User: Here are a target, a bacterial helix-turn-helix domain-containing protein, and a starting nanobody.

Target: MEVTLLDINMSNINDVERWISLEEIAKHVGCSKDTIRAWIKKGTIPYHKVGRMYKFKISEVDAWIESGQSADADK

Starting design: DVQLVESGGGVVQPGGSLRLSCVASGYSSSLIGIGWYRQAPGKEREKVAHIFFSGYKNYADSAKGRFTISRDESKNTVYLQMNSLRPEDTAAYYCRAFSGRDGQVYWGQGTLVTVSS

Structure prediction before any mutation:
Amino acid sequence: MEVTLLDINMSNINDVERWISLEEIAKHVGCSKDTIRAWIKKGTIPYHKVGRMYKFKISEVDAWIESGQSADADK
Amino acid sequence: DVQLVESGGGVVQPGGSLRLSCVASGYSSSLIGIGWYRQAPGKEREKVAHIFFSGYKNYADSAKGRFTISRDESKNTVYLQMNSLRPEDTAAYYCRAFSGRDGQVYWGQGTLVTVSS
Repeated sequence: MEVTLLDINMSNINDVERWISLEEIAKHVGCSKDTIRAWIKKGTIPYHKVGRMYKFKISEVDAWIESGQSADADK
Repeated sequence: DVQLVESGGGVVQPGGSLRLSCVASGYSSSLIGIGWYRQAPGKEREKVAHIFFSGYKNYADSAKGRFTISRDESKNTVYLQMNSLRPEDTAAYYCRAFSGRDGQVYWGQGTLVTVSS
């Protein structure tokens, strides 16, 4: 199996990562849009607000899920 | 509750291979991702690899090209295939799951990997 580390590193270094929609991040993570909305309301998921829209970086959301920190009071 | 049980650890020579298994049980249908993490003596725990149940995979730089994470949905099992092992891969390896329903994180008890001649 081959994974090109250079593509990942260049993306992180240059910060050219596309900001994606709420629907797109839900598909990426494998959960419902309502789950994403609940996480936004709790303030636990990293997001960017552009006008009335929420936008997400896949790298930030992945790191949040993978970091070992749990969602807030639900625990 | 979700329970995670790791297996597959052992002692191997440098250049060898091991396959770790993480079996999820209990209320595991709420999980959205499982990852492998390791902690060497005197070091902080670090991510090795993570798989989202949507299909996306992420690897630490130290693991890329050598380790492969995969999932067998029918067995509720996530695997870490470790090839070209080096002494610095010696660590306790832990499985970690993230629940999309309740936001909880679950850890296994760990399995020891020792790479030495």

How does this design sit on the target?

Model: Every structure and effect here is predicted, and none is measured. Numbering is sequential along each chain, with no antibody scheme.

The binder lies across several target helices. In CDR1, Ile32 touches the target's Val29. In CDR2, Tyr56 rests on the target's His28 while Ser54 hydrogen-bonds to its backbone, Phe52 lies against Asp62 and Ile65, and Asn58 hydrogen-bonds to Asp62 and Glu66. That glutamate also meets the binder's His50, forms a salt bridge with framework Lys47 and accepts a backbone hydrogen bond from framework Tyr37.

In CDR3, Arg96 hydrogen-bonds to the target's Ile65 backbone and leans on Glu66, Phe98 covers Trp39, Trp64 and Ile65, and Val105 touches Ser70.

Each design mutates the binder and is compared with the best so far, the template.

User: Would valine 105 to glutamine count as an affinity-maturing mutation?

Model: No, it is predicted to erode affinity. Val105 sits against the target's Ser70, and with glutamine no reliable pose emerges. A compact nonpolar side chain may suit this spot better than a long polar one.

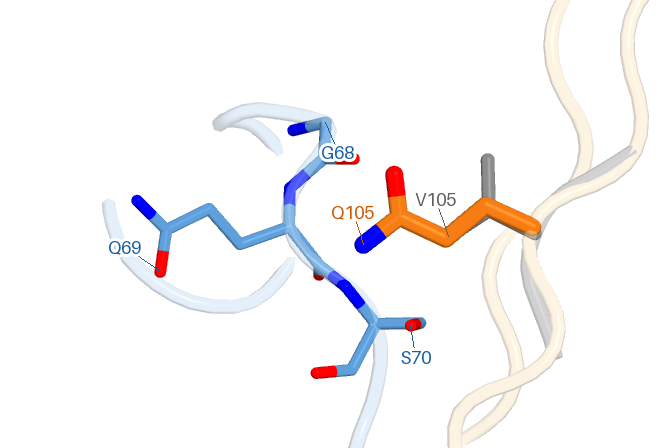
Valine 105 to glutamine, overlaid on the template's pose near the target's Gln69 and Ser70, with the old side chain gray, the new one orange and target residues blue. Each close-up shows one of several predicted models, with close polar atoms joined by dashes; only those that persist from model to model count as bonds in the text.

User: Do tyrosine 59 to isoleucine, aspartate 102 to tyrosine and valine 105 to arginine together compromise recognition?

Model: Yes, predicted recognition suffers, and the pose becomes uncertain. Of these binder residues, only Val105 has a steady target contact. Another long polar replacement there could be responsible, but the three effects cannot be separated.

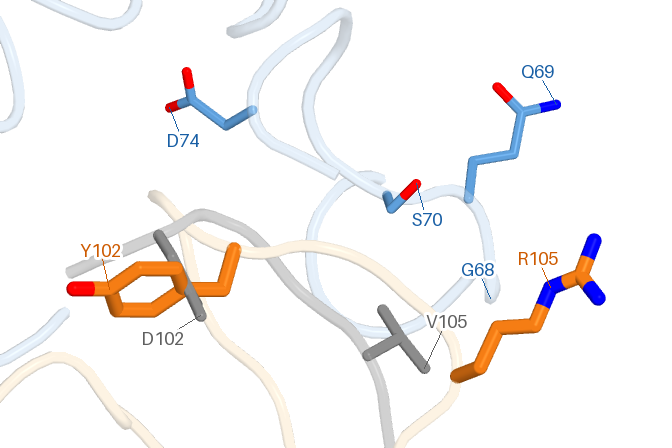
Valine 105 to arginine and aspartate 102 to tyrosine, overlaid near the target's Ser70 and Asp74.

User: Which direction does binding move with glycine 103 to leucine?

Model: Upward, in the predictions, and this design becomes the template. In CDR3, Gly103 only grazes the target's Ser70 and Ala71, whereas leucine nestles against Trp39, Thr44 and Trp64. The binder's Ile32 also reaches Trp39, and the Gly100 backbone hydrogen-bonds to it. Leucine probably buries aromatic surface that glycine, lacking a side chain, leaves uncovered.

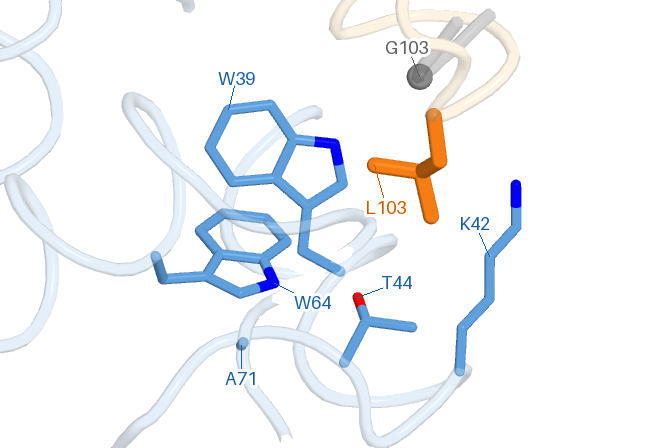
Glycine 103 to leucine, with the target's Trp39, Thr44 and Trp64.

User: Suppose arginine 96 to leucine were present. Would this be a poorer binder?

Model: Yes, a much poorer one is predicted. In the template, Arg96 hydrogen-bonds to the backbone of the target's Ile65 and Glu66. Leucine's side chain cannot donate such bonds, which may be why no dependable pose remains.

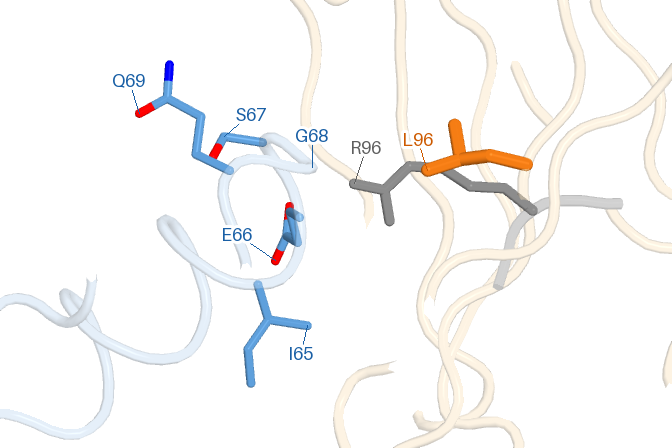
Arginine 96 to leucine, with the target's Ile65, Glu66 and Ser67.

User: Were the binder to carry tyrosine 56 to arginine, how would it fare?

Model: It is expected to fare far worse than the template. Tyr56 lies against the target's His28, and the arginine design has no convincing placement. A flexible, charged side chain is plausibly a poor partner for that histidine ring.

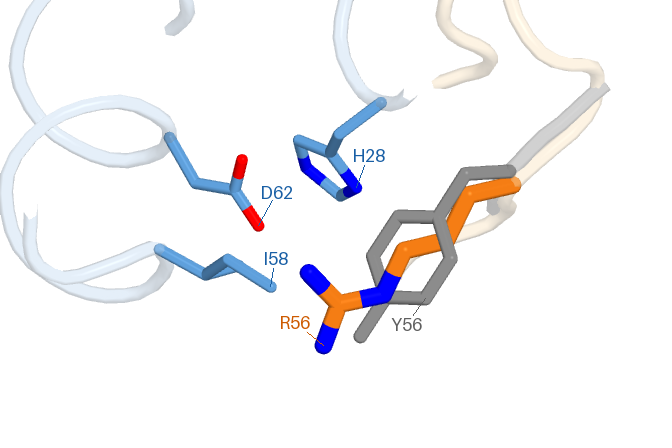
Tyrosine 56 to arginine, overlaid near the target's His28 and Asp62.

User: Do isoleucine 34 to threonine, phenylalanine 52 to tyrosine and phenylalanine 98 to leucine leave the target bound more firmly?

Model: No, much less firmly in the model, with no trustworthy pose. Ile34 has no steady target contact, but both phenylalanines touch the target's Ile65. Adding a hydroxyl to one or shrinking the other might spoil that fit, though no single mutation can be blamed.

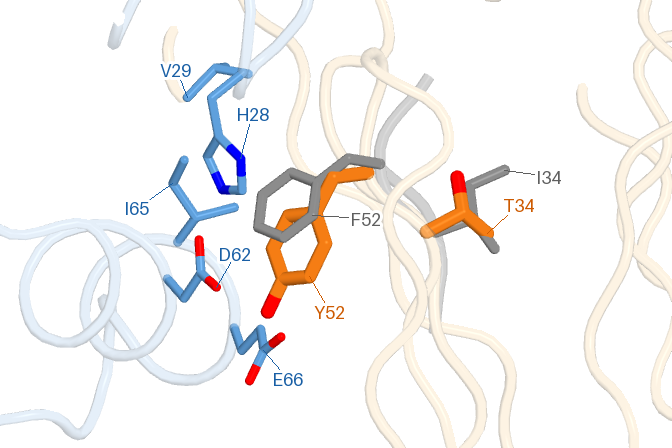
Phenylalanine 52 to tyrosine and isoleucine 34 to threonine, overlaid near the target's Asp62 and Ile65.

User: Would phenylalanine 52 to aspartate, phenylalanine 53 to valine and leucine 103 to aspartate mature affinity?

Model: No, computed affinity falls steeply, and the pose is unresolved. Phe53 hardly reaches the target's Val29, but the aspartates replace hydrophobic contacts, one beside the target's acidic Asp62 and one against its tryptophans. Charge repulsion and the cost of burying a charge could both contribute.

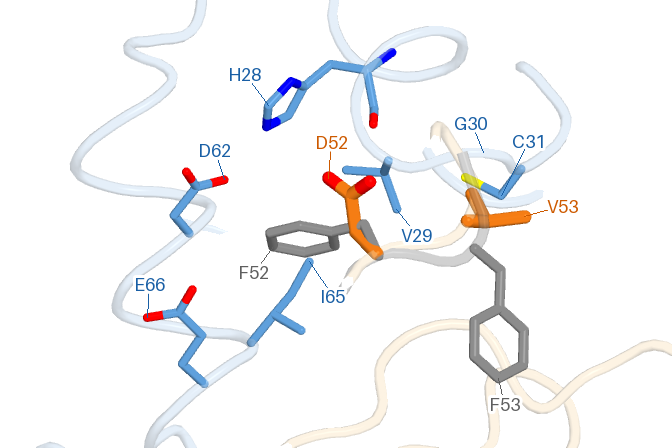
Phenylalanine 52 to aspartate and phenylalanine 53 to valine, overlaid near the target's Val29, Asp62 and Ile65.

User: Does leucine 103 to proline compromise recognition?

Model: Yes, severely, according to the prediction, which finds no settled pose. Proline lacks leucine's reach toward the target's Trp39, Thr44 and Trp64, and its ring may also force CDR3 into an unsuitable shape.

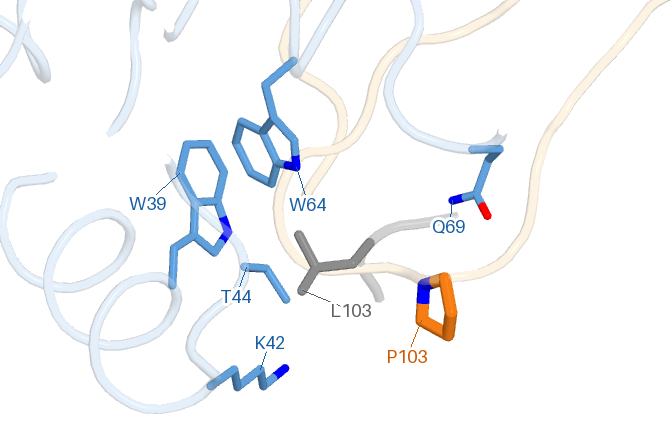
Leucine 103 to proline, overlaid near the target's Trp39, Thr44 and Trp64.

User: Which way does binding move with serine 54 to aspartate?

Model: Sharply downward in the model, leaving the pose in doubt. Ser54 hydrogen-bonds to the target's His28 backbone. A serine hydroxyl can donate to a carbonyl, whereas charged aspartate cannot and would probably be repelled.

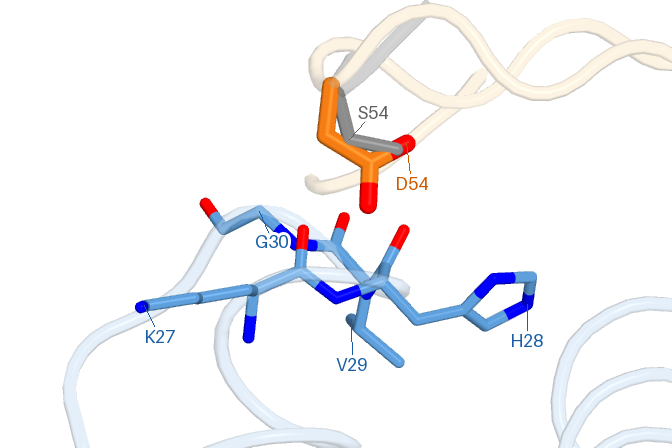
Serine 54 to aspartate, overlaid near the target's His28 and Val29.

User: Suppose leucine 103 to arginine were present. Would the binder be poorer?

Model: Yes, far poorer by prediction, with no reliable pose. Arginine has the length to reach leucine's partners, the target's Trp39, Thr44 and Trp64, but brings a positive charge near its Lys42. The site seems to prefer nonpolar bulk.

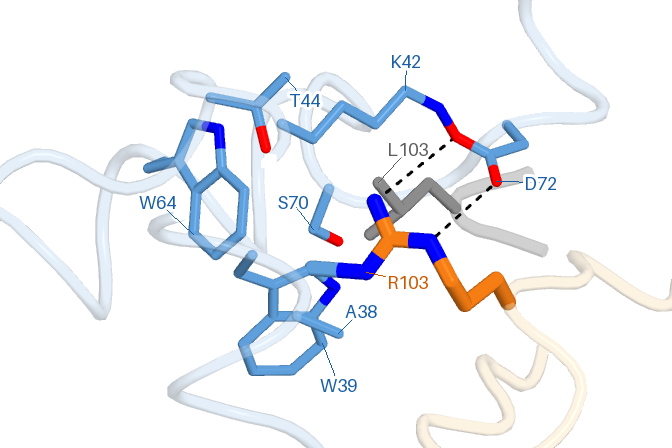
Leucine 103 to arginine, with the target's Trp39, Lys42 and Trp64.

User: How would the binder fare with phenylalanine 53 to arginine?

Model: Far better than the template, the model suggests, so this mutation is carried forward. Phe53 merely brushes the target's Val29, while Arg53 makes a backbone-to-backbone hydrogen bond with it and rests on Gly30. The binder's Ser54 gains a similar bond to Val29, and Phe52 now touches that valine. No salt bridge appears, so arginine may help by letting CDR2 settle closer.

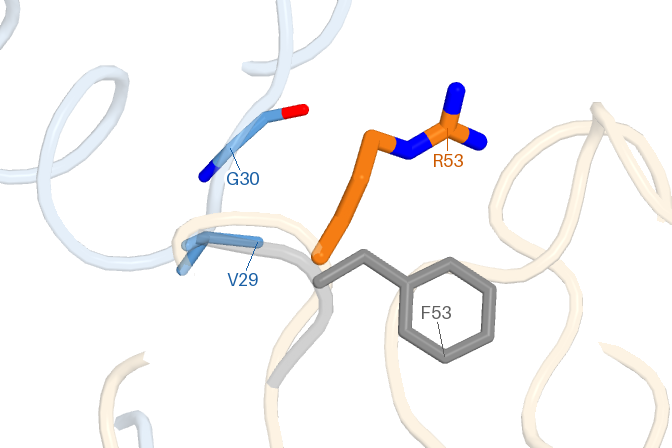
Phenylalanine 53 to arginine, with the target's Val29 and Gly30.

User: Is the target held more firmly with phenylalanine 52 to glycine, arginine 53 to tyrosine and phenylalanine 98 to glutamate?

Model: No, the predicted hold is far weaker, and no clear pose survives. The design removes Phe52's ring from the target's Val29 and Ile65, restores an aromatic beside Gly30, and puts a charge where Phe98 meets Trp64 and Ile65. Any of these could hurt.

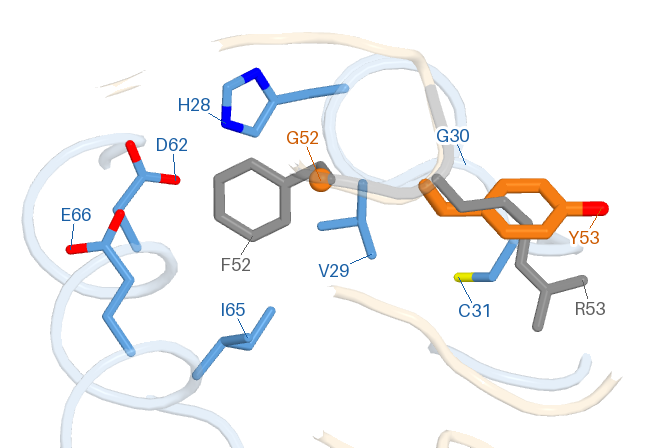
Arginine 53 to tyrosine and phenylalanine 52 to glycine, overlaid near the target's Val29, Gly30 and Ile65.

User: Are histidine 50 to asparagine, serine 54 to tyrosine and arginine 96 to phenylalanine affinity-maturing as a set?

Model: No, they greatly erode modelled affinity and leave the pose uncertain. His50 touches the target's Glu66, Ser54 bonds to the backbone at His28 and Val29, and Arg96 to that at Ile65, Glu66 and Gly68. Bulky rings probably cannot reproduce those close polar contacts, though each mutation's share is unknown.

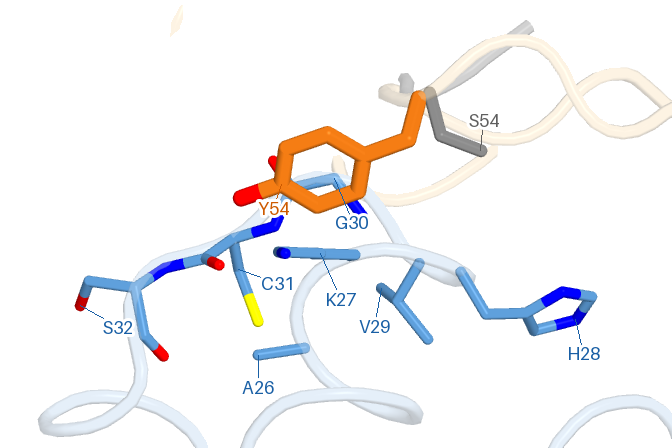
Serine 54 to tyrosine, overlaid near the target's His28, Val29 and Gly30.

User: Do leucine 31 to isoleucine, tyrosine 56 to isoleucine and serine 99 to aspartate compromise recognition?

Model: No, predicted recognition improves, and all three enter the template. Ile56 keeps tyrosine's contact with the target's His28, so an aromatic ring appears unnecessary there. Binder positions 31 and 99 make no steady target contact before or after, but the Arg101 backbone gains a hydrogen bond to the target's Lys42. The contacts don't reveal which mutation helps.

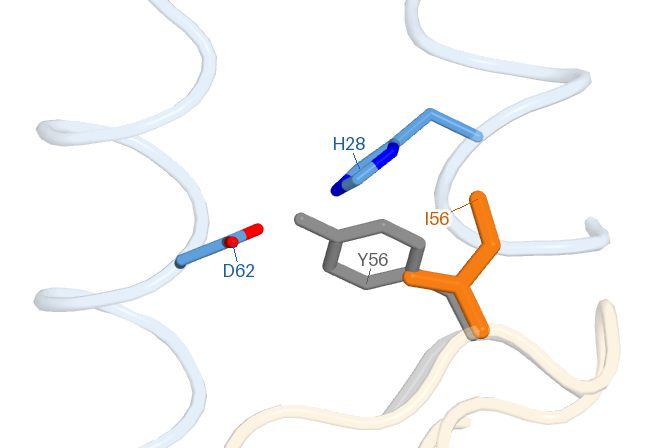
Tyrosine 56 to isoleucine, with the target's His28 and Asp62.

User: Where does binding go with glycine 100 to serine?

Model: Downward, as computed. Serine keeps glycine's backbone hydrogen bond to the target's Trp39 and adds packing against it, while the binder's Ser54 loses its packing on Val29. Even a small side chain may shift how the binder sits, so an added contact need not be a gain.

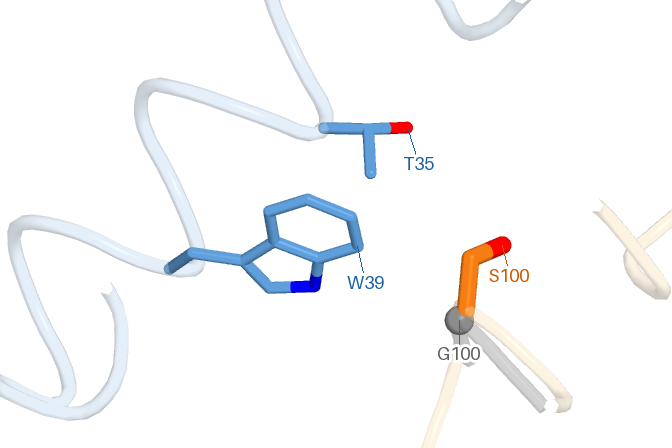
Glycine 100 to serine, with the target's Thr35 and Trp39.

User: Would phenylalanine 52 to leucine make this a poorer binder?

Model: No, it is predicted to be about as good, and the template stays. Leucine keeps the contact with the target's Ile65 and trades Val29 and Asp62 for His28, while the binder's Arg101 loses its bond to Lys42. Hydrophobic contact with Ile65 may matter more than the ring itself.

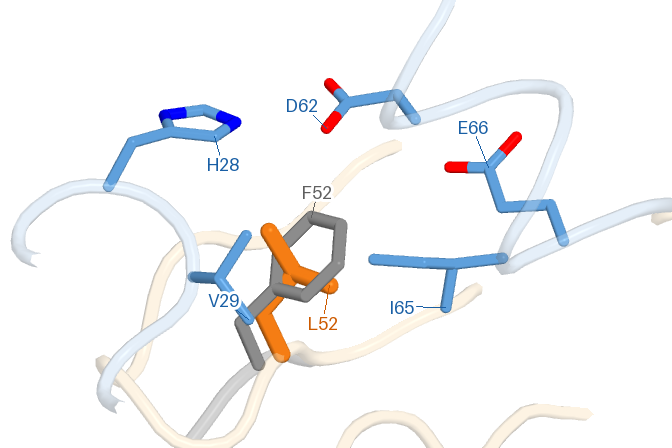
Phenylalanine 52 to leucine, with the target's His28, Val29 and Ile65.

User: Were the binder to carry serine 54 to tryptophan, how would it compare with the template?

Model: It is expected to do far worse. Tryptophan presses on the target's His28, Val29 and Ile65 but forfeits serine's hydrogen bonds. The binder's Ile32, Phe52 and Arg53 also lose their contacts with Val29. Arg96 gains contacts with the target's Ser67 and Gly68, and Leu103 with Lys42, apparently without compensating. The large ring probably pries CDR2 out of position.

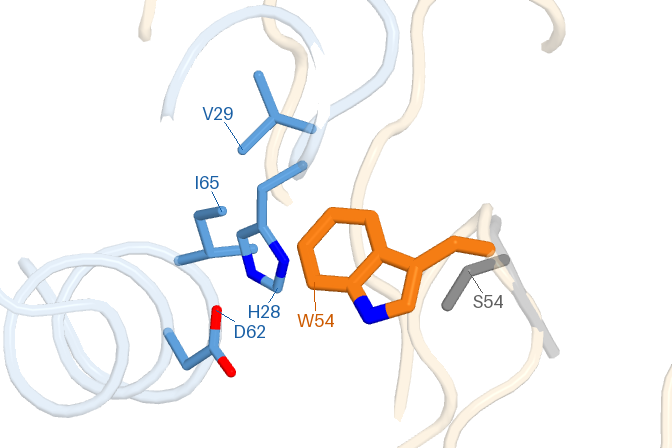
Serine 54 to tryptophan, with the template overlaid on the new pose near the target's His28, Val29 and Ile65.

User: Do phenylalanine 52 to aspartate, phenylalanine 98 to alanine and leucine 103 to glycine leave the target more firmly bound?

Model: No, far less firmly by prediction, and without a credible pose. Together they strip away much of the hydrophobic cover over the target's Trp39, Trp64 and Ile65, which likely explains the loss.

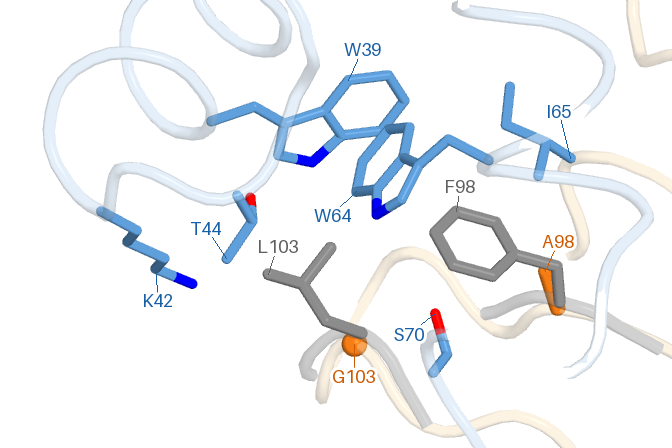
Leucine 103 to glycine and phenylalanine 98 to alanine, overlaid near the target's Trp39, Trp64 and Ile65.

User: Which design is best overall?

Model: The one carrying Ile31, Arg53, Ile56, Asp99 and Leu103. It is predicted to bind far better than the starting design, with a confidently modelled interface.

Final design: DVQLVESGGGVVQPGGSLRLSCVASGYSSSIIGIGWYRQAPGKEREKVAHIFRSGIKNYADSAKGRFTISRDESKNTVYLQMNSLRPEDTAAYYCRAFDGRDLQVYWGQGTLVTVSS

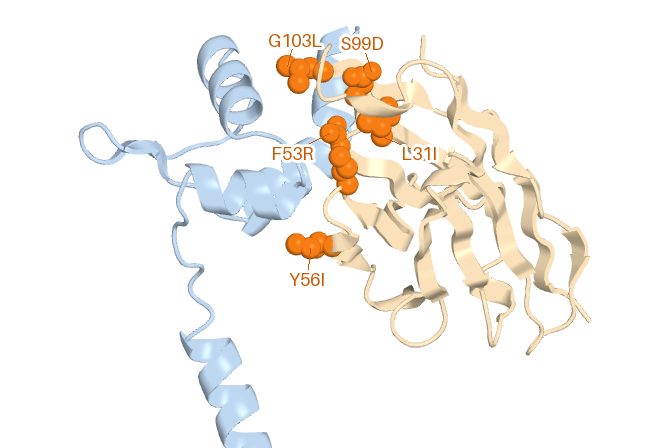
The whole final complex, with the target pale blue, the binder pale orange and side chains that differ from the start as orange spheres.

User: What does this target want from a binder?

Model: The predictions favor hydrophobic cover over the target's Trp39, Trp64 and Ile65, supplied by the binder's Leu103, Phe98 and either phenylalanine or leucine at 52. Phe98's role is inferred from its contacts, since it never changes alone.

Along the target's His28 to Gly30, they favor a close-fitting CDR2, with arginine at 53, a small hydrogen-bonding serine at 54 and an uncharged packing residue such as isoleucine or tyrosine at 56. Around the target's Asp62 and Glu66, they favor keeping the binder's Arg96 for its backbone hydrogen bonds, with Tyr37, Lys47, His50 and Asn58 completing the polar network. Gly100 and Val105 also look worth keeping.

They disfavor charge or proline at binder position 103, bulk or negative charge at 54, arginine at 56, long polar side chains at 105 and a nonpolar replacement for Arg96.